# Fitting a helical minibinder to an FCP1 homology domain

A phenylalanine on a surface loop, with acidic residues close by, is the landmark of this binding site. It belongs to our target, an FCP1 homology domain-containing protein from Candidatus Curtissbacteria, and a 79-residue minibinder is modelled against it. Binding has not been measured; every structure and outcome here is a computed prediction.

Target sequence: MKALPKNIYIDIDGVILTKGGVPAQHLDKFLTYILSKYSVFWLTSRCHGDSKYTIKYLSQFLLPDSLSLAGKIKPTDFRLDKTEAIDFGKKFFWLDDELFASEVNTLREHDKYDSWIEVNLIKNPHQLIHLINNKLCL

Starting binder: SRARREEMLRKLRKLAGRERSRLEPEGEPDDIREADMEAVAEAYDRAVDAGQPVDPAVLARVLQNPNMAPILRALGLIP

The binder's first helix lies across the site. Its Lys11, Lys14, Leu15 and Arg18 surround target Phe100, while its Arg10 and Lys14 pair with target Glu98, and its Arg18 with target Glu103. From the fourth helix, binder Ala74 makes backbone hydrogen bonds to target Ala101 and Ser102. Each trial mutates the current lead, the best binder so far.

## L15F and E24Y

Is this binder improved by L15F with E24Y? It appears not; predicted binding worsens sharply. In the first helix, Leu15 rests against target Leu80 and Phe100, while Glu24 has no lasting partner. The variant has no reliable placement on the target. A phenylalanine ring may crowd the interface, but either mutation could be responsible.

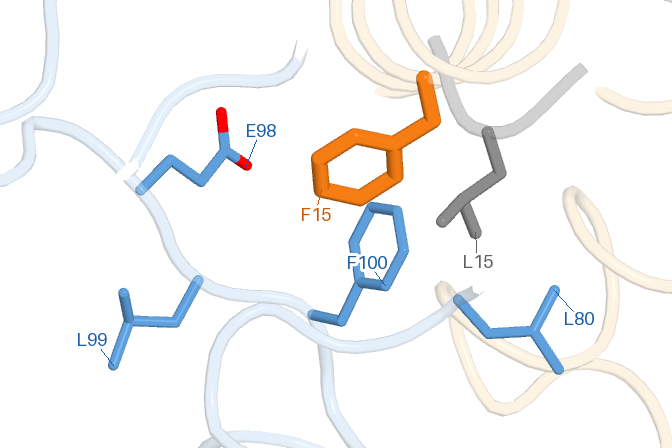
L15F near target Leu80, Glu98 and Phe100, with the old side chain gray, the new one orange and target residues blue. These views use one predicted model apiece and draw its polar contacts as dashes; the discussion ignores those that don't recur across predictions.

## K11Q and E24Q

Do K11Q and E24Q together bring a gain of affinity? No, they greatly reduce predicted affinity. Both remove a charge from the first helix, though only Lys11 touches target Phe100. No dependable complex emerges, and the two effects cannot be separated.

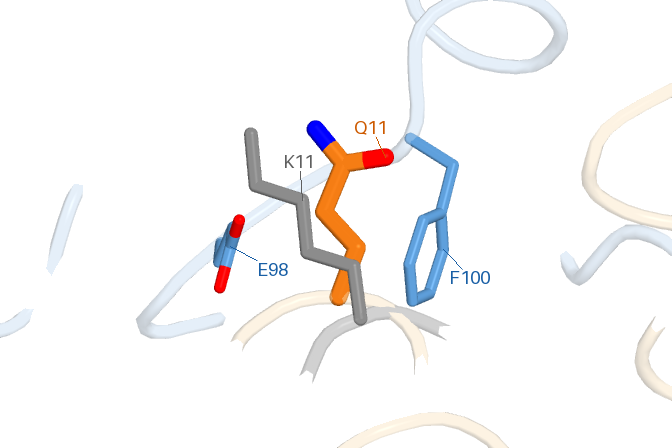
K11Q beside target Glu98 and Phe100.

## K14L

Is the K14L variant predicted to be the better binder? No, it is predicted to be far worse, with an uncertain position on the target. Lys14 does two jobs: its carbon chain lies on target Phe100 and its charged tip pairs with target Glu98. Leucine cannot form that salt bridge, which may explain the loss.

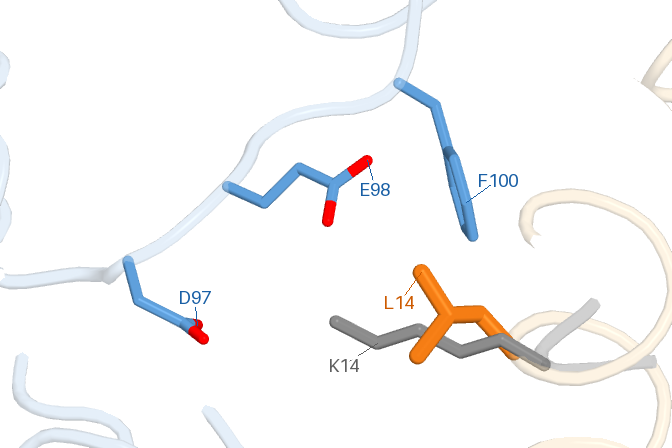
K14L near target Asp97, Glu98 and Phe100.

## K11R

Which way does binding move with K11R? Steeply downward in the prediction, which no longer settles on a bound arrangement. Arginine keeps the positive charge, so perhaps its broad, flat tip fits poorly where lysine meets target Phe100.

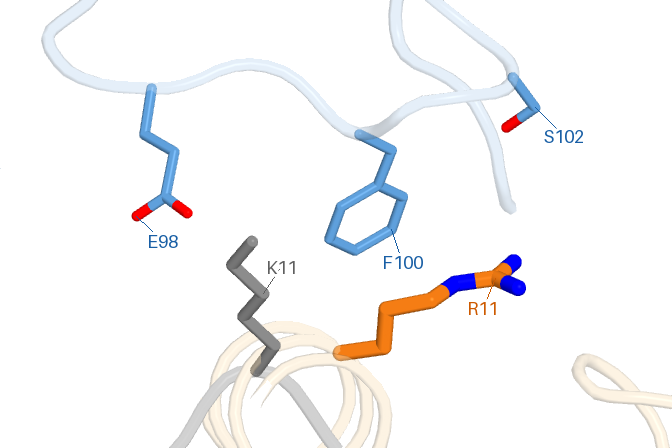
K11R with target Glu98, Phe100 and Ser102.

## E24H

If E24H were made, would binding suffer? Yes, it is expected to suffer badly. Glu24 has no stable contact with the target, yet histidine leaves the binder without a convincing placement. The contacts do not explain this.

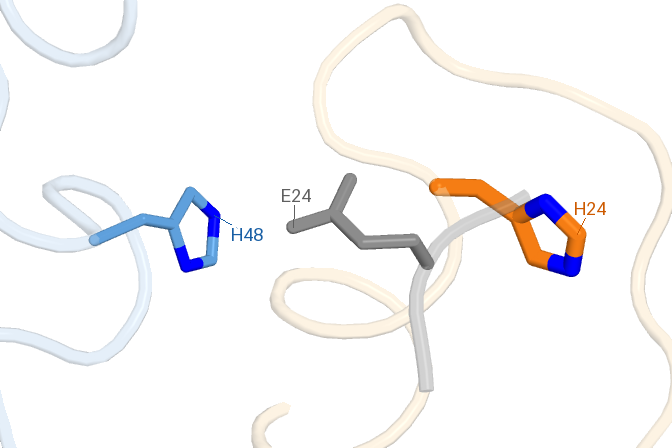
E24H near target His48.

## M37L

Is the binder improved by M37L? Apparently not; modelled binding is much weaker. Met37, in the second helix, does not engage the target, but the complex becomes uncertain with leucine. One guess is that the branched side chain disturbs the binder's own packing.

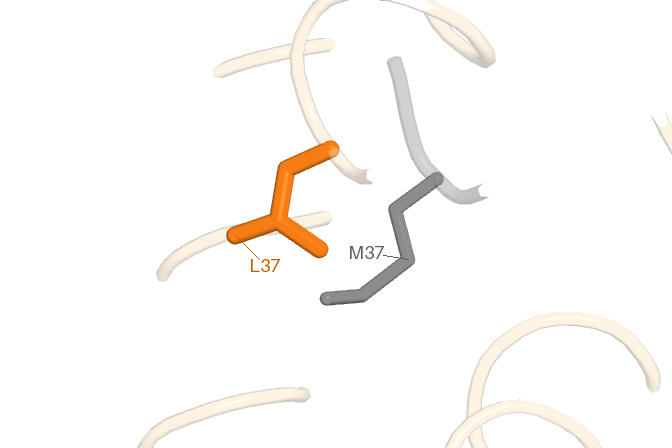
M37L, with no target residue close enough to show.

## Q64S

Is Q64S a gain-of-affinity mutation? No, predicted affinity is essentially unchanged. Neither glutamine nor serine holds on to the target from this third-helix position, and the mutation is not kept.

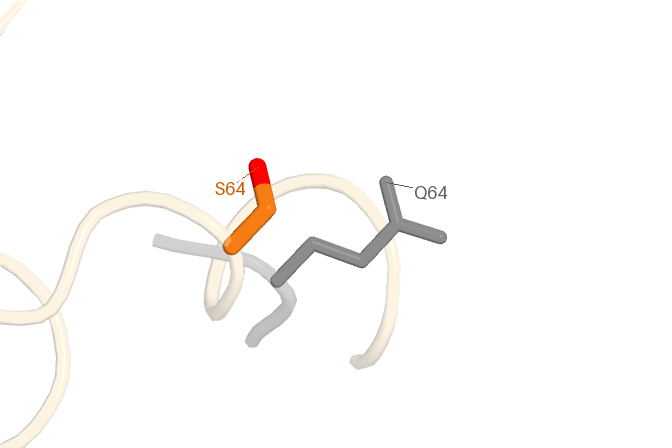
Q64S, with no target residue near enough to be drawn.

## E7P and A74E

Is the variant with E7P and A74E predicted to bind better? No, far worse, and it cannot be placed reliably. Proline removes a possible repulsion between binder Glu7 and target Glu98, but tends to break helices. Glutamate might disturb the backbone bonds from position 74 to target Ala101 and Ser102. Either could do the damage.

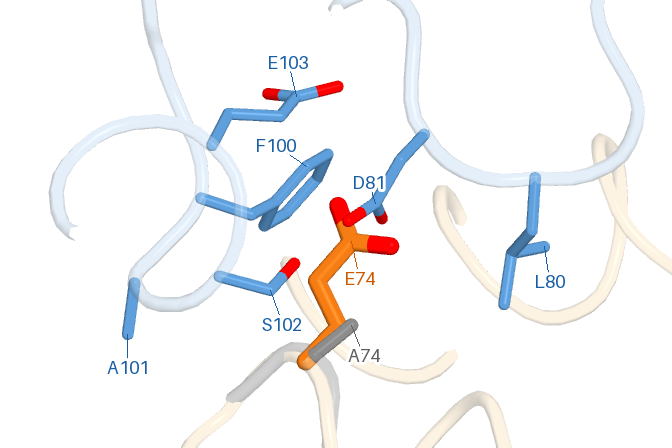
A74E laid onto the earlier design's pose, near target Phe100, Ala101, Ser102 and Glu103.

## S21Y

In which direction does S21Y shift binding? Downward: computed binding deteriorates severely. Ser21, in the first helix, hydrogen-bonds to target His48, whereas the variant finds no clear binding position. Tyrosine is plausibly too bulky here. The starting design remains the current lead.

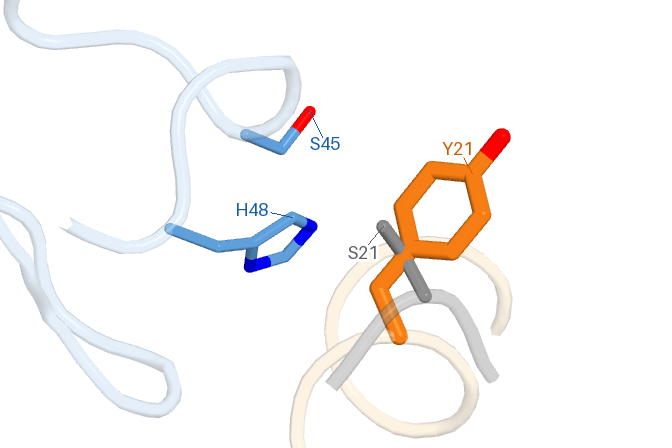
S21Y laid onto the earlier design's pose, beside target Ser45 and His48.

## L15A and L63A

Would binding suffer with L15A and L63A? No, it is actually predicted to improve. Ala15 gives up target Leu80 but still touches Phe100, and that ring now meets binder Ala74 instead of Lys11. Position 63, in the third helix, has no regular target contact before or after. A smaller residue 15 may let the helices settle differently around the ring, though neither mutation is tested alone. Both enter the current lead.

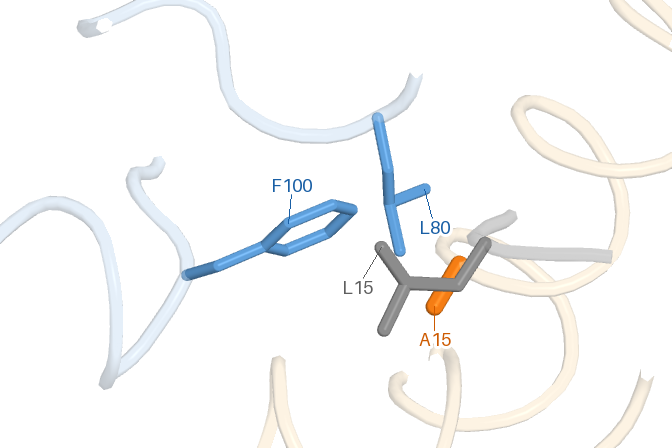
L15A beside target Leu80 and Phe100.

## E19M

Is the binder improved by E19M? It appears so, by a large predicted margin. Glu19, in the first helix, only grazes target Leu80, while methionine lies against it, a natural pairing of nonpolar side chains. Binder Arg22 also gains a salt bridge to target Asp77. Met19 is carried forward.

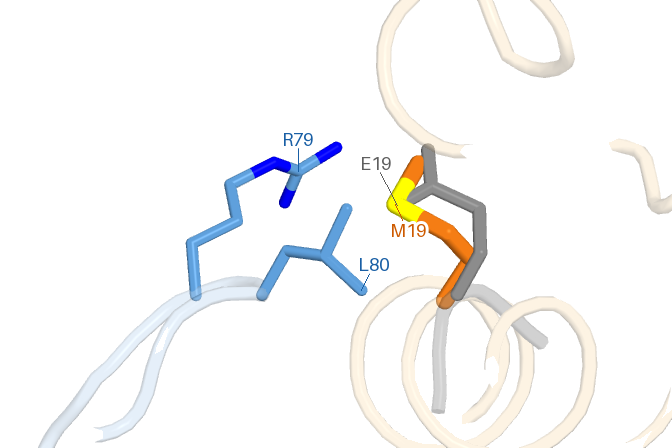
E19M near target Arg79 and Leu80.

## A74K

Does A74K bring a gain of affinity? No, predicted affinity drops sharply. Lysine keeps alanine's contacts, adding a hydrogen bond to the backbone of target Leu80 and a salt bridge to target Asp81. However, binder Arg18 loses its packing against Leu80. The long side chain may disturb a fit worth more than the added bonds.

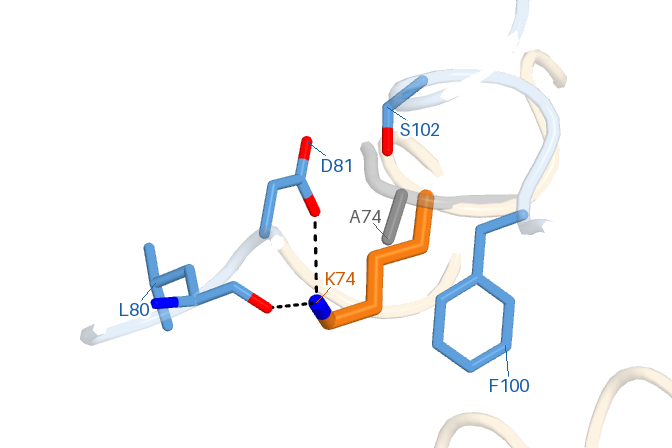
A74K among target Leu80, Asp81, Phe100 and Ser102.

## M19R

Is the M19R variant predicted to be the better binder? No, it comes out comparable. Arginine leaves target Leu80 and sits near the like-charged target Arg79, while binder Arg22 gains contact with target His48. The benefit of E19M may therefore owe as much to removing glutamate as to nonpolar packing. Met19 stays.

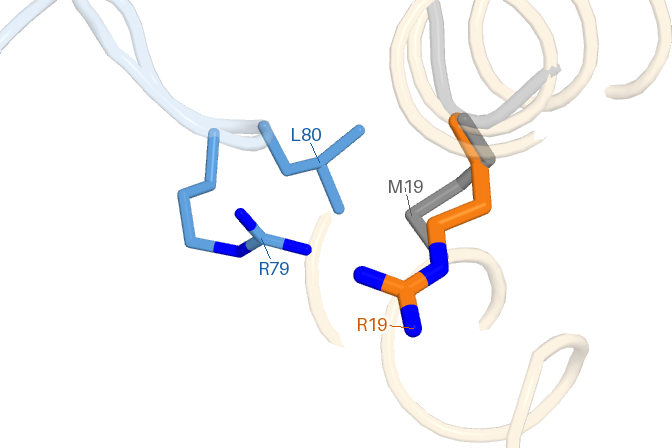
M19R near target Arg79 and Leu80.

## A15I

Which way does binding go with A15I? Downward, according to the prediction. Isoleucine reaches target Leu80 as well as Phe100, and binder Arg18 picks up target Phe78, but binder Lys14 comes off Phe100. Extra bulk here seems to interfere with a neighbour's fit.

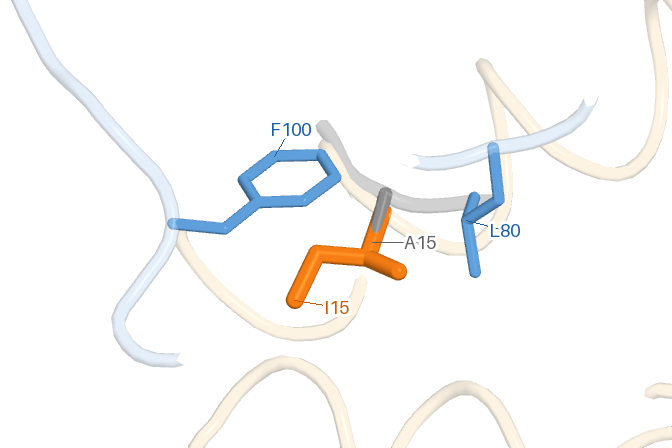
A15I beside target Leu80 and Phe100.

## P25F

If P25F were made, would binding suffer? No, modelled binding improves. Pro25, late in the first helix, has no consistent target partner, whereas phenylalanine lies against target His48 and Tyr53. Binder Ser21 gains hydrogen bonds to His48 and the backbone of target Ser45, which binder Arg18 now touches too. Ring packing probably anchors this end, and losing proline may steady the helix. Phe25 joins the current lead.

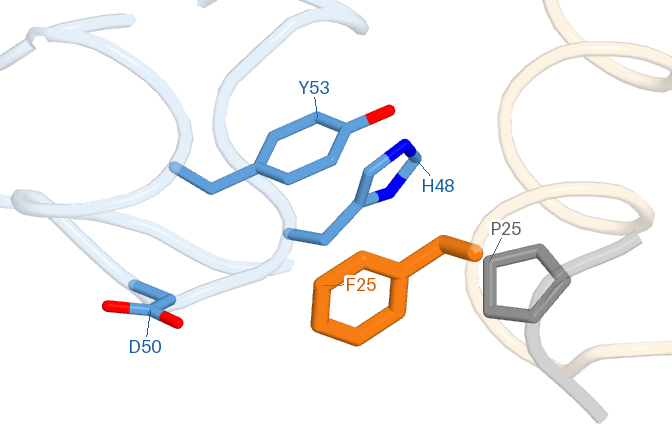
P25F with target His48, Asp50 and Tyr53.

## S21E

Is the binder improved by S21E? It appears not; predicted binding hardly changes. Serine's bonds to target Ser45 and His48 give way to a hydrogen bond with Ser45 and a salt bridge with target Arg46. The exchange looks even, and serine stays.

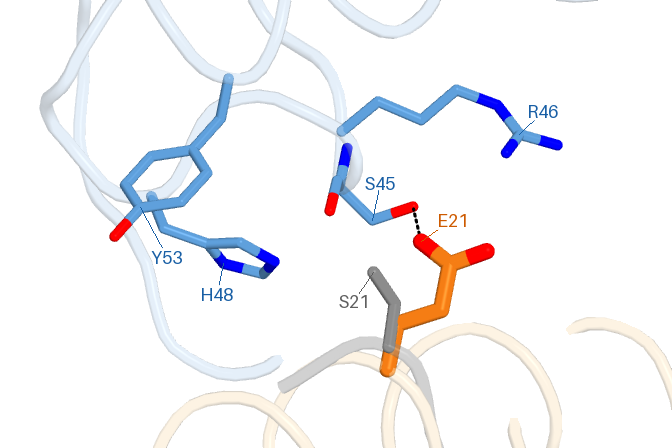
S21E near target Ser45, Arg46 and His48.

## L75Y

Is L75Y a gain-of-affinity mutation? No, computed affinity stays about level. Leu75, in the fourth helix, only brushes target Phe100 and Ala101 in the current lead. Tyrosine sits more fully on Phe100, but binder Lys14 loses its salt bridge to target Glu98, perhaps cancelling the benefit. Leucine is retained.

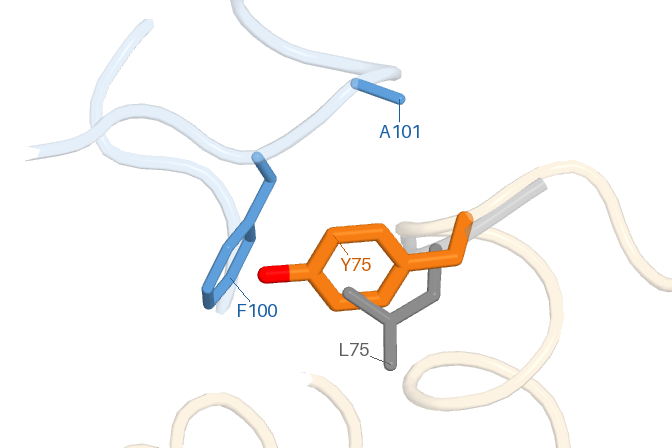
L75Y beside target Phe100 and Ala101.

## S21A

Is the S21A variant predicted to bind better? No, about equally well. Alanine gives up the hydrogen bonds to target Ser45 and His48, and binder Arg18 slips off Ser45. Those contacts apparently contribute little in this lead, which keeps its serine.

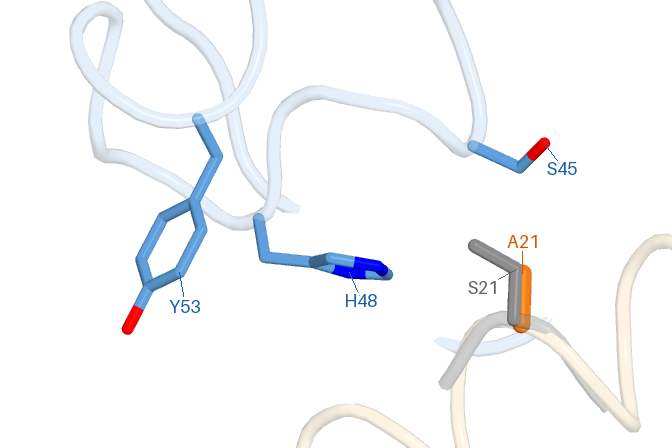
S21A with target Ser45, His48 and Tyr53.

## K11N and F25Q

In which direction do K11N and F25Q move binding? Far downward in the prediction. Position 11 only skims the target with either residue. Gln25 still touches target His48 and bonds to its backbone, but leaves target Tyr53, and binder Ser21 loses its backbone bond to His48. The missing aromatic ring is a likely cause, although K11N may share the blame.

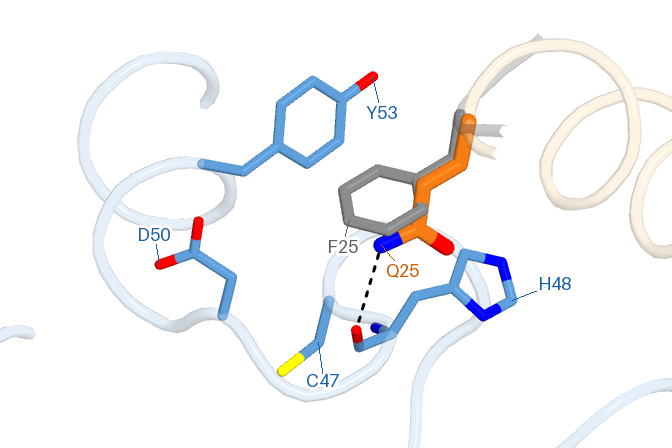
F25Q near target His48, Asp50 and Tyr53.

## What this target wants from a binder

The best design overall carries L15A, E19M, P25F and L63A. Its interface is confidently modelled, and it is predicted to bind far better than the start.

Final binder: SRARREEMLRKLRKAAGRMRSRLEFEGEPDDIREADMEAVAEAYDRAVDAGQPVDPAVLARVAQNPNMAPILRALGLIP

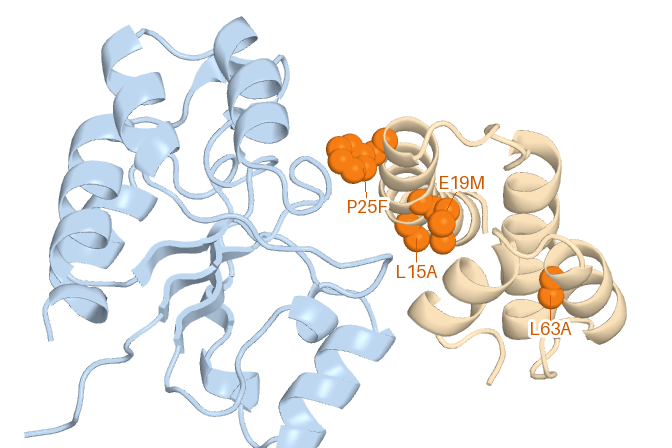
The whole final complex, with the target pale blue, the binder pale orange and the side chains that differ from the start as orange spheres.

The predictions favor a helix running from target Glu98 and Phe100, past Leu80, to His48 and Tyr53. Long, positive side chains at binder positions 10, 14, 18 and 22 pair with the target's Asp77, Asp97, Glu98 and Glu103, though only position 14 is tested by mutation. Beside target Phe100, the preference is for small residues, with alanine at binder positions 15 and 74. Binder position 19 does better with methionine or arginine than with glutamate, and position 25 with an aromatic ring against target His48 and Tyr53. Binder position 21 accepts serine, alanine or glutamate.

On the binder, the predictions argue against bulk at 15 and 74, tyrosine at 21 and trading Lys14 for leucine. They also counsel care with Lys11, Glu24 and Met37, where seemingly harmless mutations greatly weaken the starting design's modelled binding.